The starting design is a nanobody that sets all three CDRs, and part of its framework, against Snaclec 27 from Echis ocellatus. All structures here are model-generated, and every effect on binding is predicted from them rather than measured.

Target: DQECPPGWSSHEGHCYKVFSEYKTWVDAEQYCTEQENGGHLVSFHNREEVDFVVKLGYTILKADIVWIGLRDFWRECHWEWSNGAQLDYKGWSDEPNCFIVYTVGNKWLHRKCSSTQQFVCKSPA

Starting design: QLQLVESGGGLVQAGGSMRLSCAASRNIELILMGWHRQAPGKQRELVAKIVFGAIGMADSVKGRFTISRDNTKNTVYLQMNSLKVEDTAVYYCAAISPSPTRFYWGQGTQVTVSS

Predicted complex (target, then binder):
């Protein structure tokens, strides 16, 4: 009958926790998998889930940017916003790009996966 | 599991236009989707990618091709204009799912541009 462990937030059959420690994407993902209830860096299936996680990050930690569980292994095309603005990334490193989300607003960006960010873990309930 | 099915390929004259479709088995707005192509004797190359509110286009097709999606139909499109003979290739729809990371590919659709 327990939905989520202490300190985790429940949303539509999953458990979420925001972590204030700064980690590289790989270290953050590993940390999520090592939680007692398992998990991964957060993924999203719909807009309601994105809104929930964004609010959780802002409300709990005042975090500006958090890692999410998406990596871009396709290096040949530079990302642009649909309005033509250039994303802040140089695309020719050996590292894949890793995605973050702003906890204020609904904007996605990417960063070098070796940089460090706060993050959100997601696990099944 | 994510299933991807391409359609819309065929024969087209140089200078013409064609639209490819990739129907997905579930919602794709928040999944990294892309089109790749493989010309005879060449390595597969990324043509375009899309996730959420961002797109990326290869330099070789920028200005001529556009990627878009219709979330109500779970479909990604590649609009190809001003086609050139060198655009002849098998075009593949592809996806990268969030962690755990998995790669998905469609079966491919042939595009042939004749002069």
């Amino acid at each position: 009958d327990q939905e989520c462990p202490p300190g985790w937030s429940s949303h539509e059959g999953h458990c979420y926790k925001v972590f204030s420690e700064y980690k590289t994407w790989v270290d953050a993902e590993q940390y999520c998998t090592e939680q007692e209830n398992g998990g991964h860096l957060v993924s999203f299936h719909n807009r309601e889930e994105v809104d929930f996680v964004v609010k959780l990050g802002y409300t709990i930690l005042k975090a500006d940017i958090v890692w999410i569980g998406l990596r871009d292994f396709w290096r040949e095309c530079h990302w642009e916003w649909s309005n033509g603005a250039q994303l802040d990334y140089k695309g020719w490193s050996d590292e894949p790009n890793c995605f973050i989300v702003y906890t204020v607003g609904n904007k996605w960006l990417h960063r070098k996966c070796s940089s460090t960010q706060q993050f959100v873990c997601k696990s099944p309930a | 599991q994510l299933q991807l099915v391409e359609s819309g390929g065929g024969l087209v004259q140089a200078g013409g236009s064609m639209r490819l479709s990739c129907a997905a088995s579930r919602n794709i707005e928040l999944i990294l989707m892309g089109w790749h192509r493989q010309a005879p004797g060449k390595q597969r190359e990324l043509v375009a990618k899309i996730v959420f509110g961002a797109i990326g286009m290869a330099d070789s097709v920028k200005g001529r091709f556009t990627i878009s999606r219709d979330n109500t139909k779970n479909t990604v499109y590649l609009q190809m204009n001003s086609l050139k003979v060198e655009d002849t290739a098998v075009y593949y729809c592809a996806a990268i799912s969030p962690s755990p990371t998995r790669f998905y590919w469609g079966q491919g659709t042939q595009v042939t541009v004749s002069s």

Numbering is sequential along each chain, not by an antibody scheme. CDR1 lies against target F44 to R47, CDR2 runs along target W79 to S82, and CDR3 reaches target H40, G69 and F73. Framework residues H36 and L46 help enclose the target's W74. This design is the current lead until a variant outperforms it.

Trial 1 makes K49→W + V51→L in CDR2, and computed binding goes down sharply. In the current lead, K49 forms a salt bridge with target D72 and hydrogen bonds to the backbone of W74 and C77, while V51 touches target W79, F99 and W108. The variant cannot be placed reliably. Tryptophan lacks lysine's charge, a plausible cause, though the leucine may contribute.

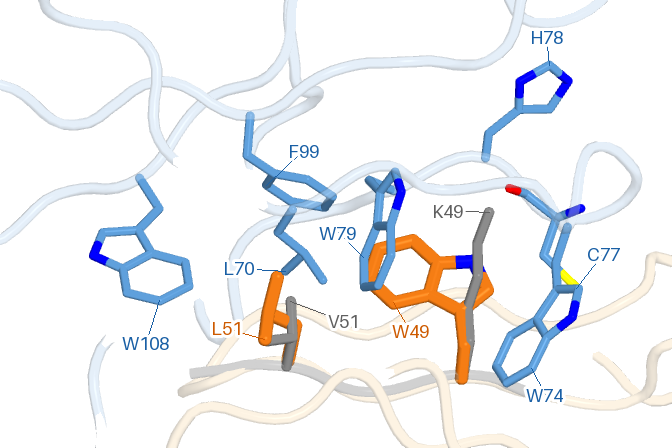
K49→W + V51→L overlaid on the earlier pose, with old side chains gray, new ones orange, and target residues including W74, W79 and W108 blue. In every panel, a dashed line is a polar contact in that particular model; the description keeps to bonds found in a majority of the models.

In trial 2, F52→L + G53→H underperforms in silico. The CDR2 phenylalanine touches target R47 and W108, whereas the smaller leucine reaches only W108. Histidine keeps the backbone hydrogen bond to target S82 and adds another, apparently without enough benefit to compensate.

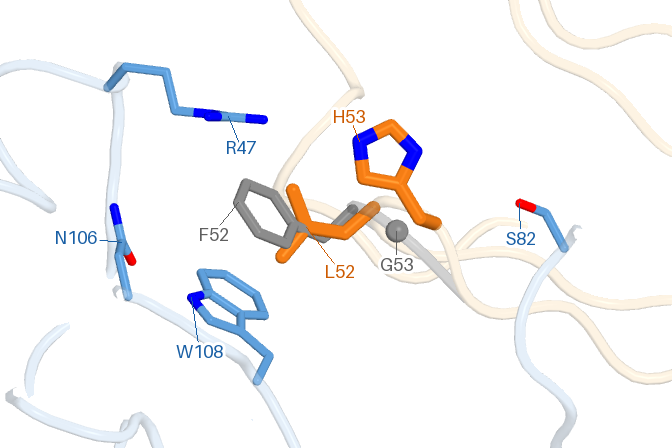
F52→L + G53→H beside target R47, S82 and W108.

With F52→G + I55→T, trial 3 sends computed binding far down, and no dependable pose emerges. Glycine removes the ring that meets target R47 and W108 and may loosen CDR2. I55 bonds to target E80 through its backbone, which threonine could in principle also do.

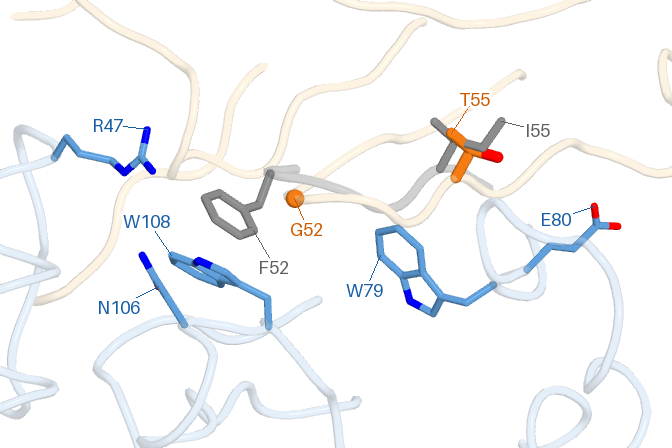
F52→G + I55→T with target R47, E80 and W108.

Trial 4 introduces L30→F + S99→A, and computed binding goes up. In CDR1, phenylalanine keeps leucine's contacts with target F44, H45, N46, V50 and W108 and adds R47, suggesting a fuller fit. In CDR3, alanine gives up serine's hydrogen bonds to target E29 and H40 but retains the backbone bond to G69. Their contributions cannot be separated, and both pass into the current lead.

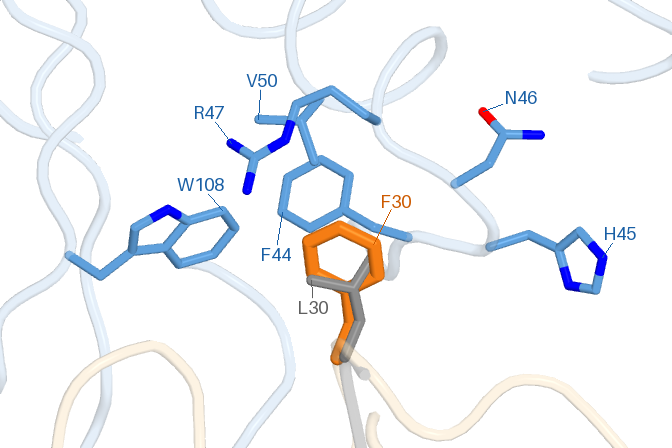
L30→F among target F44, R47, V50 and W108.

K49→L + F103→M, in trial 5, underperforms badly in silico and yields no trustworthy placement. Leucine cannot reproduce lysine's salt bridge to target D72 or its hydrogen bonds, and methionine replaces the CDR3 ring that rests against target F73. Either loss could matter.

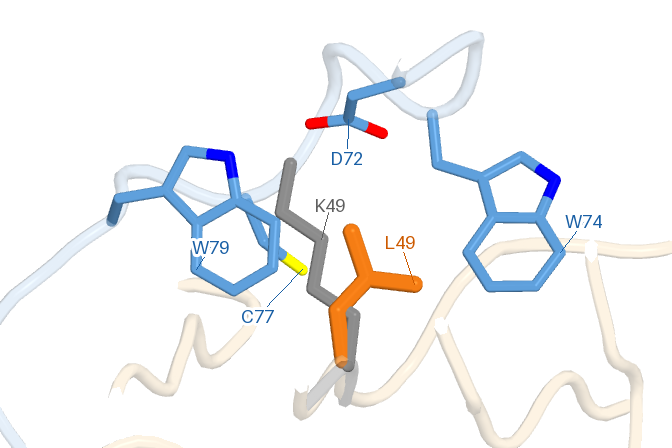
K49→L overlaid on the earlier pose, with target D72, W74, C77 and W79.

Trial 6 combines L32→V + M33→L + K49→P, and computed binding drops steeply, leaving the pose uncertain. In the current lead, CDR1's L32 sits among target L70, D72, W74 and W79, while M33 only grazes W74. Valine shortens the first of these side chains, and proline both removes K49's polar contacts and may distort CDR2.

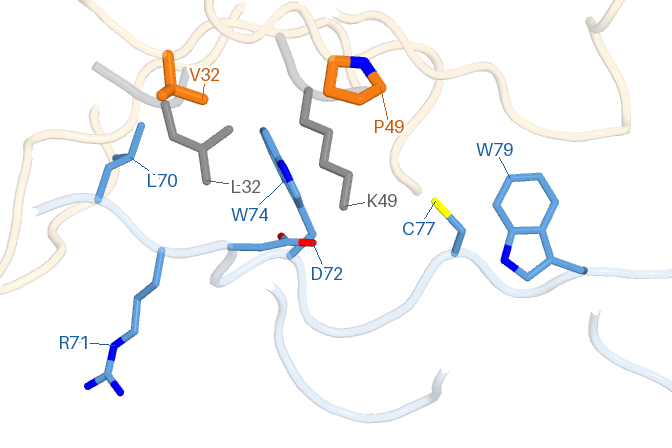
L32→V + K49→P near target L70, D72, W74 and W79.

The CDR3 pair of trial 7, A94→V + P98→T, underperforms in silico. Valine still touches target W74. Threonine gains hydrogen bonds to the backbone of target G69 and L70 and a contact with R71, but leaves S43, and neighbouring binder A99 loses its backbone bond to G69. The new bonds may come at the expense of the loop's shape.

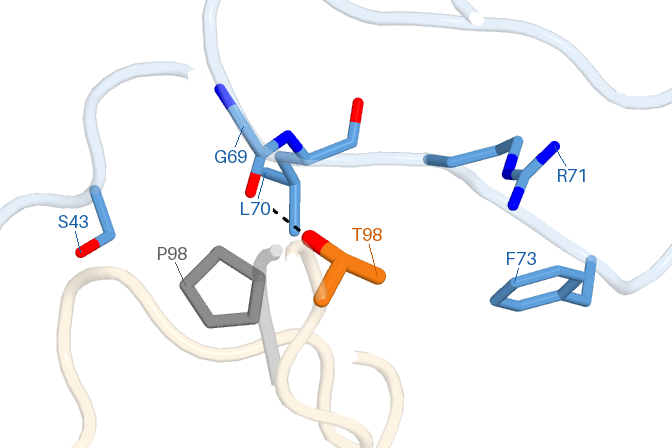
P98→T with target S43, G69, L70 and R71.

For L32→Y + A54→V + P98→N in trial 8, computed binding goes down heavily. The replaced residues span all three CDRs, touching target W74, W79 and S43 respectively, among others. Tyrosine may crowd leucine's site and asparagine may relax CDR3, but without a credible pose these remain conjectures.

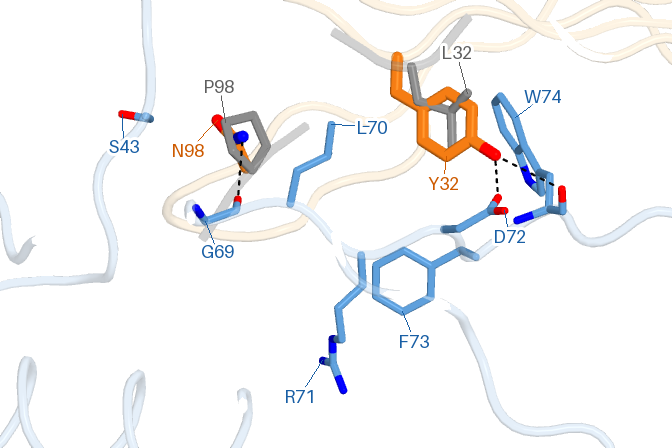
L32→Y + P98→N beside target S43, L70, D72 and W74.

Trial 9, G34→W + F103→W, underperforms by a wide margin in silico. Binder G34 lies just within reach of target W74, and F103 leans on target F73. The variant finds no convincing position, perhaps because there is too little room for two large indoles here.

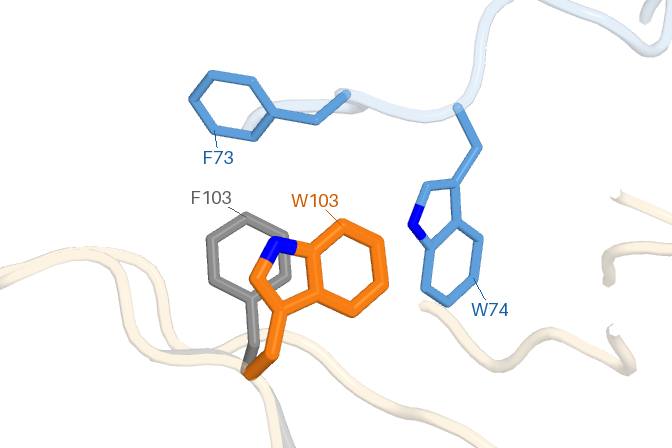
F103→W overlaid on the earlier pose, with target F73 and W74.

Trial 10 brings F30→D + G53→E, and computed binding falls a long way. No reliable complex is obtained. Aspartate puts a short, charged group where a ring meets target F44, V50 and W108, which is probably costly, although the glutamate's share is not isolated.

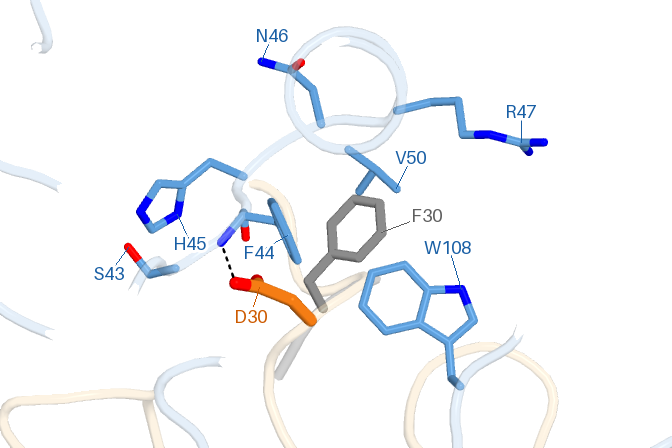
F30→D among target F44, R47, V50 and W108.

In trial 11, F52→N + G53→E outperforms the current lead in silico. F52, by now modelled against target I68, L70, F99 and W108, gives way to an asparagine that touches only W108, and binder V51 also comes into contact with that tryptophan. Glutamate keeps the backbone bond to target S82 and forms a salt bridge with R47, which may outweigh the lost hydrophobic contact. Both substitutions are carried forward.

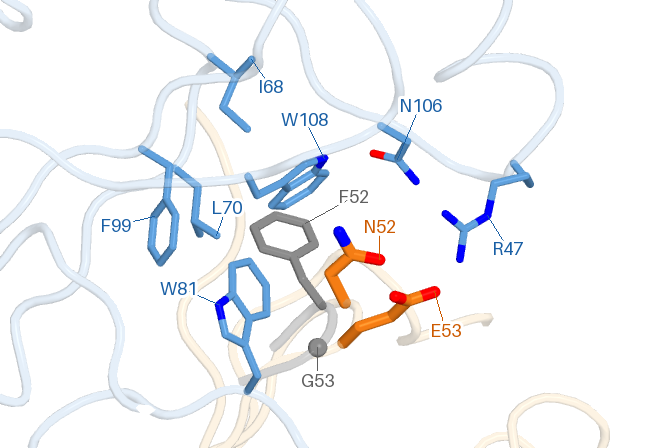
F52→N + G53→E with target R47, I68, L70, F99 and W108.

N52→G + A54→M + I96→Y takes computed binding far down in trial 12. Methionine extends from target W79 to W81, L87, F99 and W108, but glycine holds no lasting contact, and the CDR3 tyrosine trades target W74 for L70 while keeping F73. Binder L32 also loses target L70 and D72. Extra contact at one site seems unable to offset disruption elsewhere.

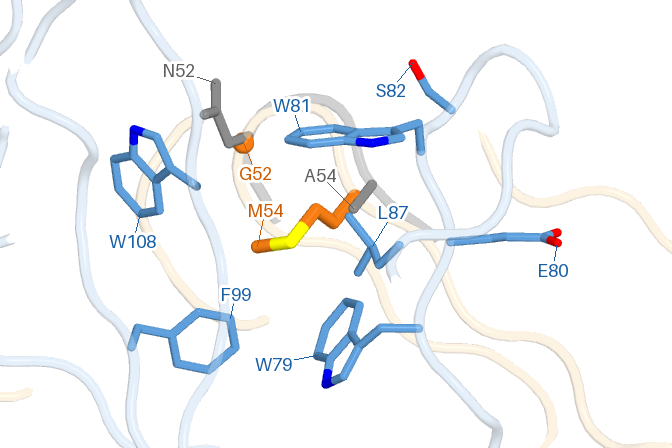
N52→G + A54→M near target W79, W81, L87 and W108.

Trial 13 places A95→M + P100→L in CDR3 and strongly underperforms in silico. A95 only brushes target W74, and P100 rests on target H40. Larger side chains or the loss of proline's rigidity could reshape the loop, but the variant's placement is too uncertain to tell.

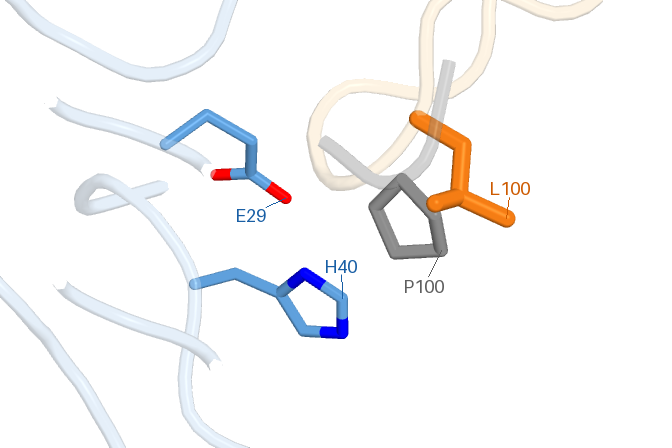
P100→L overlaid on the earlier pose, with target E29 and H40.

With F30→W + A99→N in trial 14, computed binding goes down markedly. Tryptophan retains phenylalanine's partners and adds target N106, and asparagine gains a hydrogen bond to target E29, while binder P100 loses target H40. These contacts do not explain so large a decline.

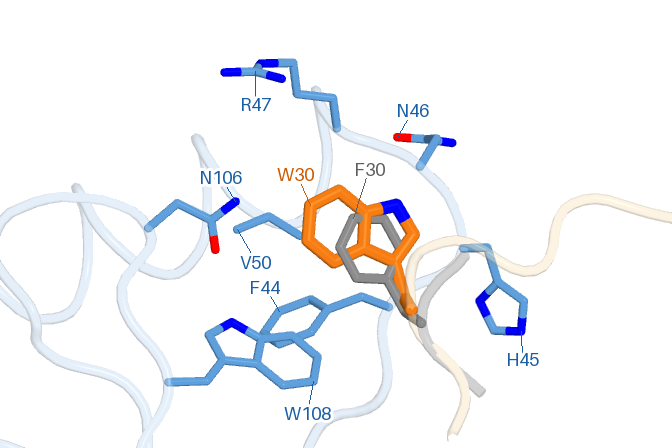
F30→W among target F44, V50, N106 and W108.

Trial 15 makes N52→F + A54→M + I55→V, and computed binding goes up. The ring at 52 again reaches target I68, L70 and F99 as well as W108. Methionine adds target W81, L87 and F99 to alanine's W79, and valine keeps the backbone bond to target E80 while touching S82. Together they appear to cover this hydrophobic patch more fully, and all three join the current lead.

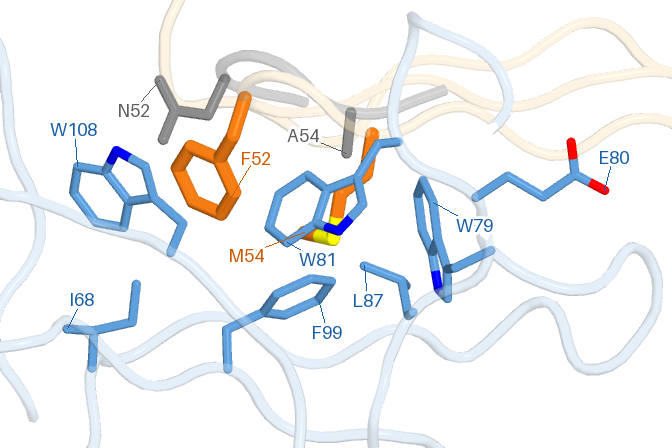
N52→F + A54→M with target I68, W79, W81, L87, F99 and W108.

F30→L + P100→S, in trial 16, greatly underperforms in silico. Leucine loses target H45, R47 and V50, and serine leaves target H40 to bond with the backbone of R71. Binder F52 also shifts from target I68 and L70 toward R47. The result fits a preference for phenylalanine at 30, though losing the proline may matter too.

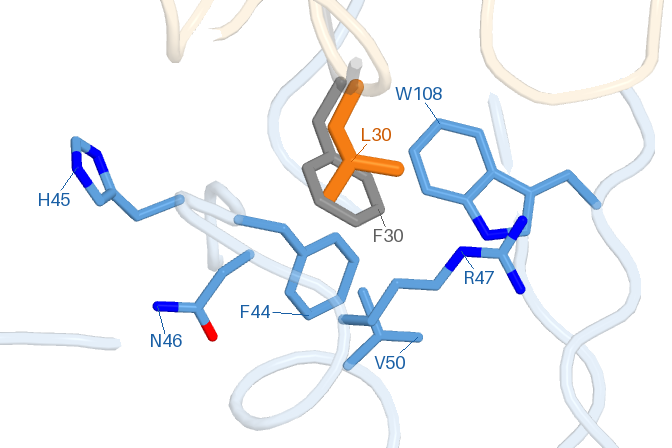
F30→L beside target F44, H45, R47, V50 and W108.

In trial 17, L32→V + F103→Y brings computed binding down. Valine exchanges target D72 for F99, and tyrosine stays against target F73. Binder F52 loses target I68 and L70, and K49 loses a hydrogen bond to the backbone of target E76, so the cost may lie partly in how CDR2 settles.

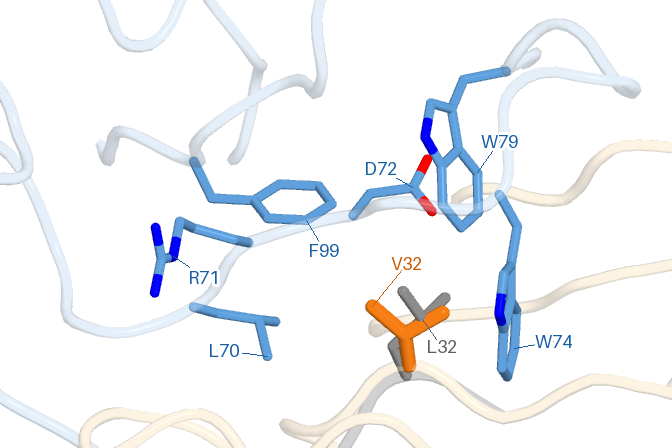
L32→V with target L70, D72, W74, W79 and F99.

The best design overall is that of trial 15, which differs from the start by L30→F + G53→E + A54→M + I55→V + S99→A. It far outperforms the start in silico, and its interface is predicted with moderate confidence.

Final design: QLQLVESGGGLVQAGGSMRLSCAASRNIEFILMGWHRQAPGKQRELVAKIVFEMVGMADSVKGRFTISRDNTKNTVYLQMNSLKVEDTAVYYCAAISPAPTRFYWGQGTQVTVSS

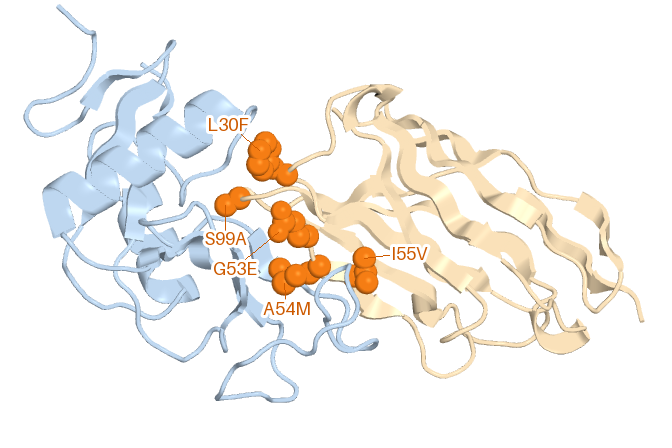
The final complex, with the target pale blue, the binder pale orange, and side chains that differ from the start as orange spheres.

The predictions favor a binder that covers this target's aromatic surface with well-sized hydrophobic side chains while keeping K49 against target D72 and the nearby backbone. Every variant replacing that lysine fares far worse, though each carries other substitutions. At binder position 30, facing target F44, V50 and W108, designs with phenylalanine rank above those with leucine, tryptophan or aspartate, and leucine is the preferred residue tried at 32, beside target W74 and W79.

In CDR2, the favored combination sets F52 and M54 against the target patch around W79, F99 and W108, with E53 and V55 making backbone bonds to target S82 and E80. Asparagine is tolerated at 52 alongside E53, whose salt bridge to target R47 is absent from the final model. In CDR3, the predictions favor a small A99 between P98 and P100, with I96 and F103 against target F73. They disfavor variants with glycine at 52, replaced CDR3 prolines or added bulk around target W74. Because substitutions always come in groups, these preferences are firmer for the combinations than for any single residue.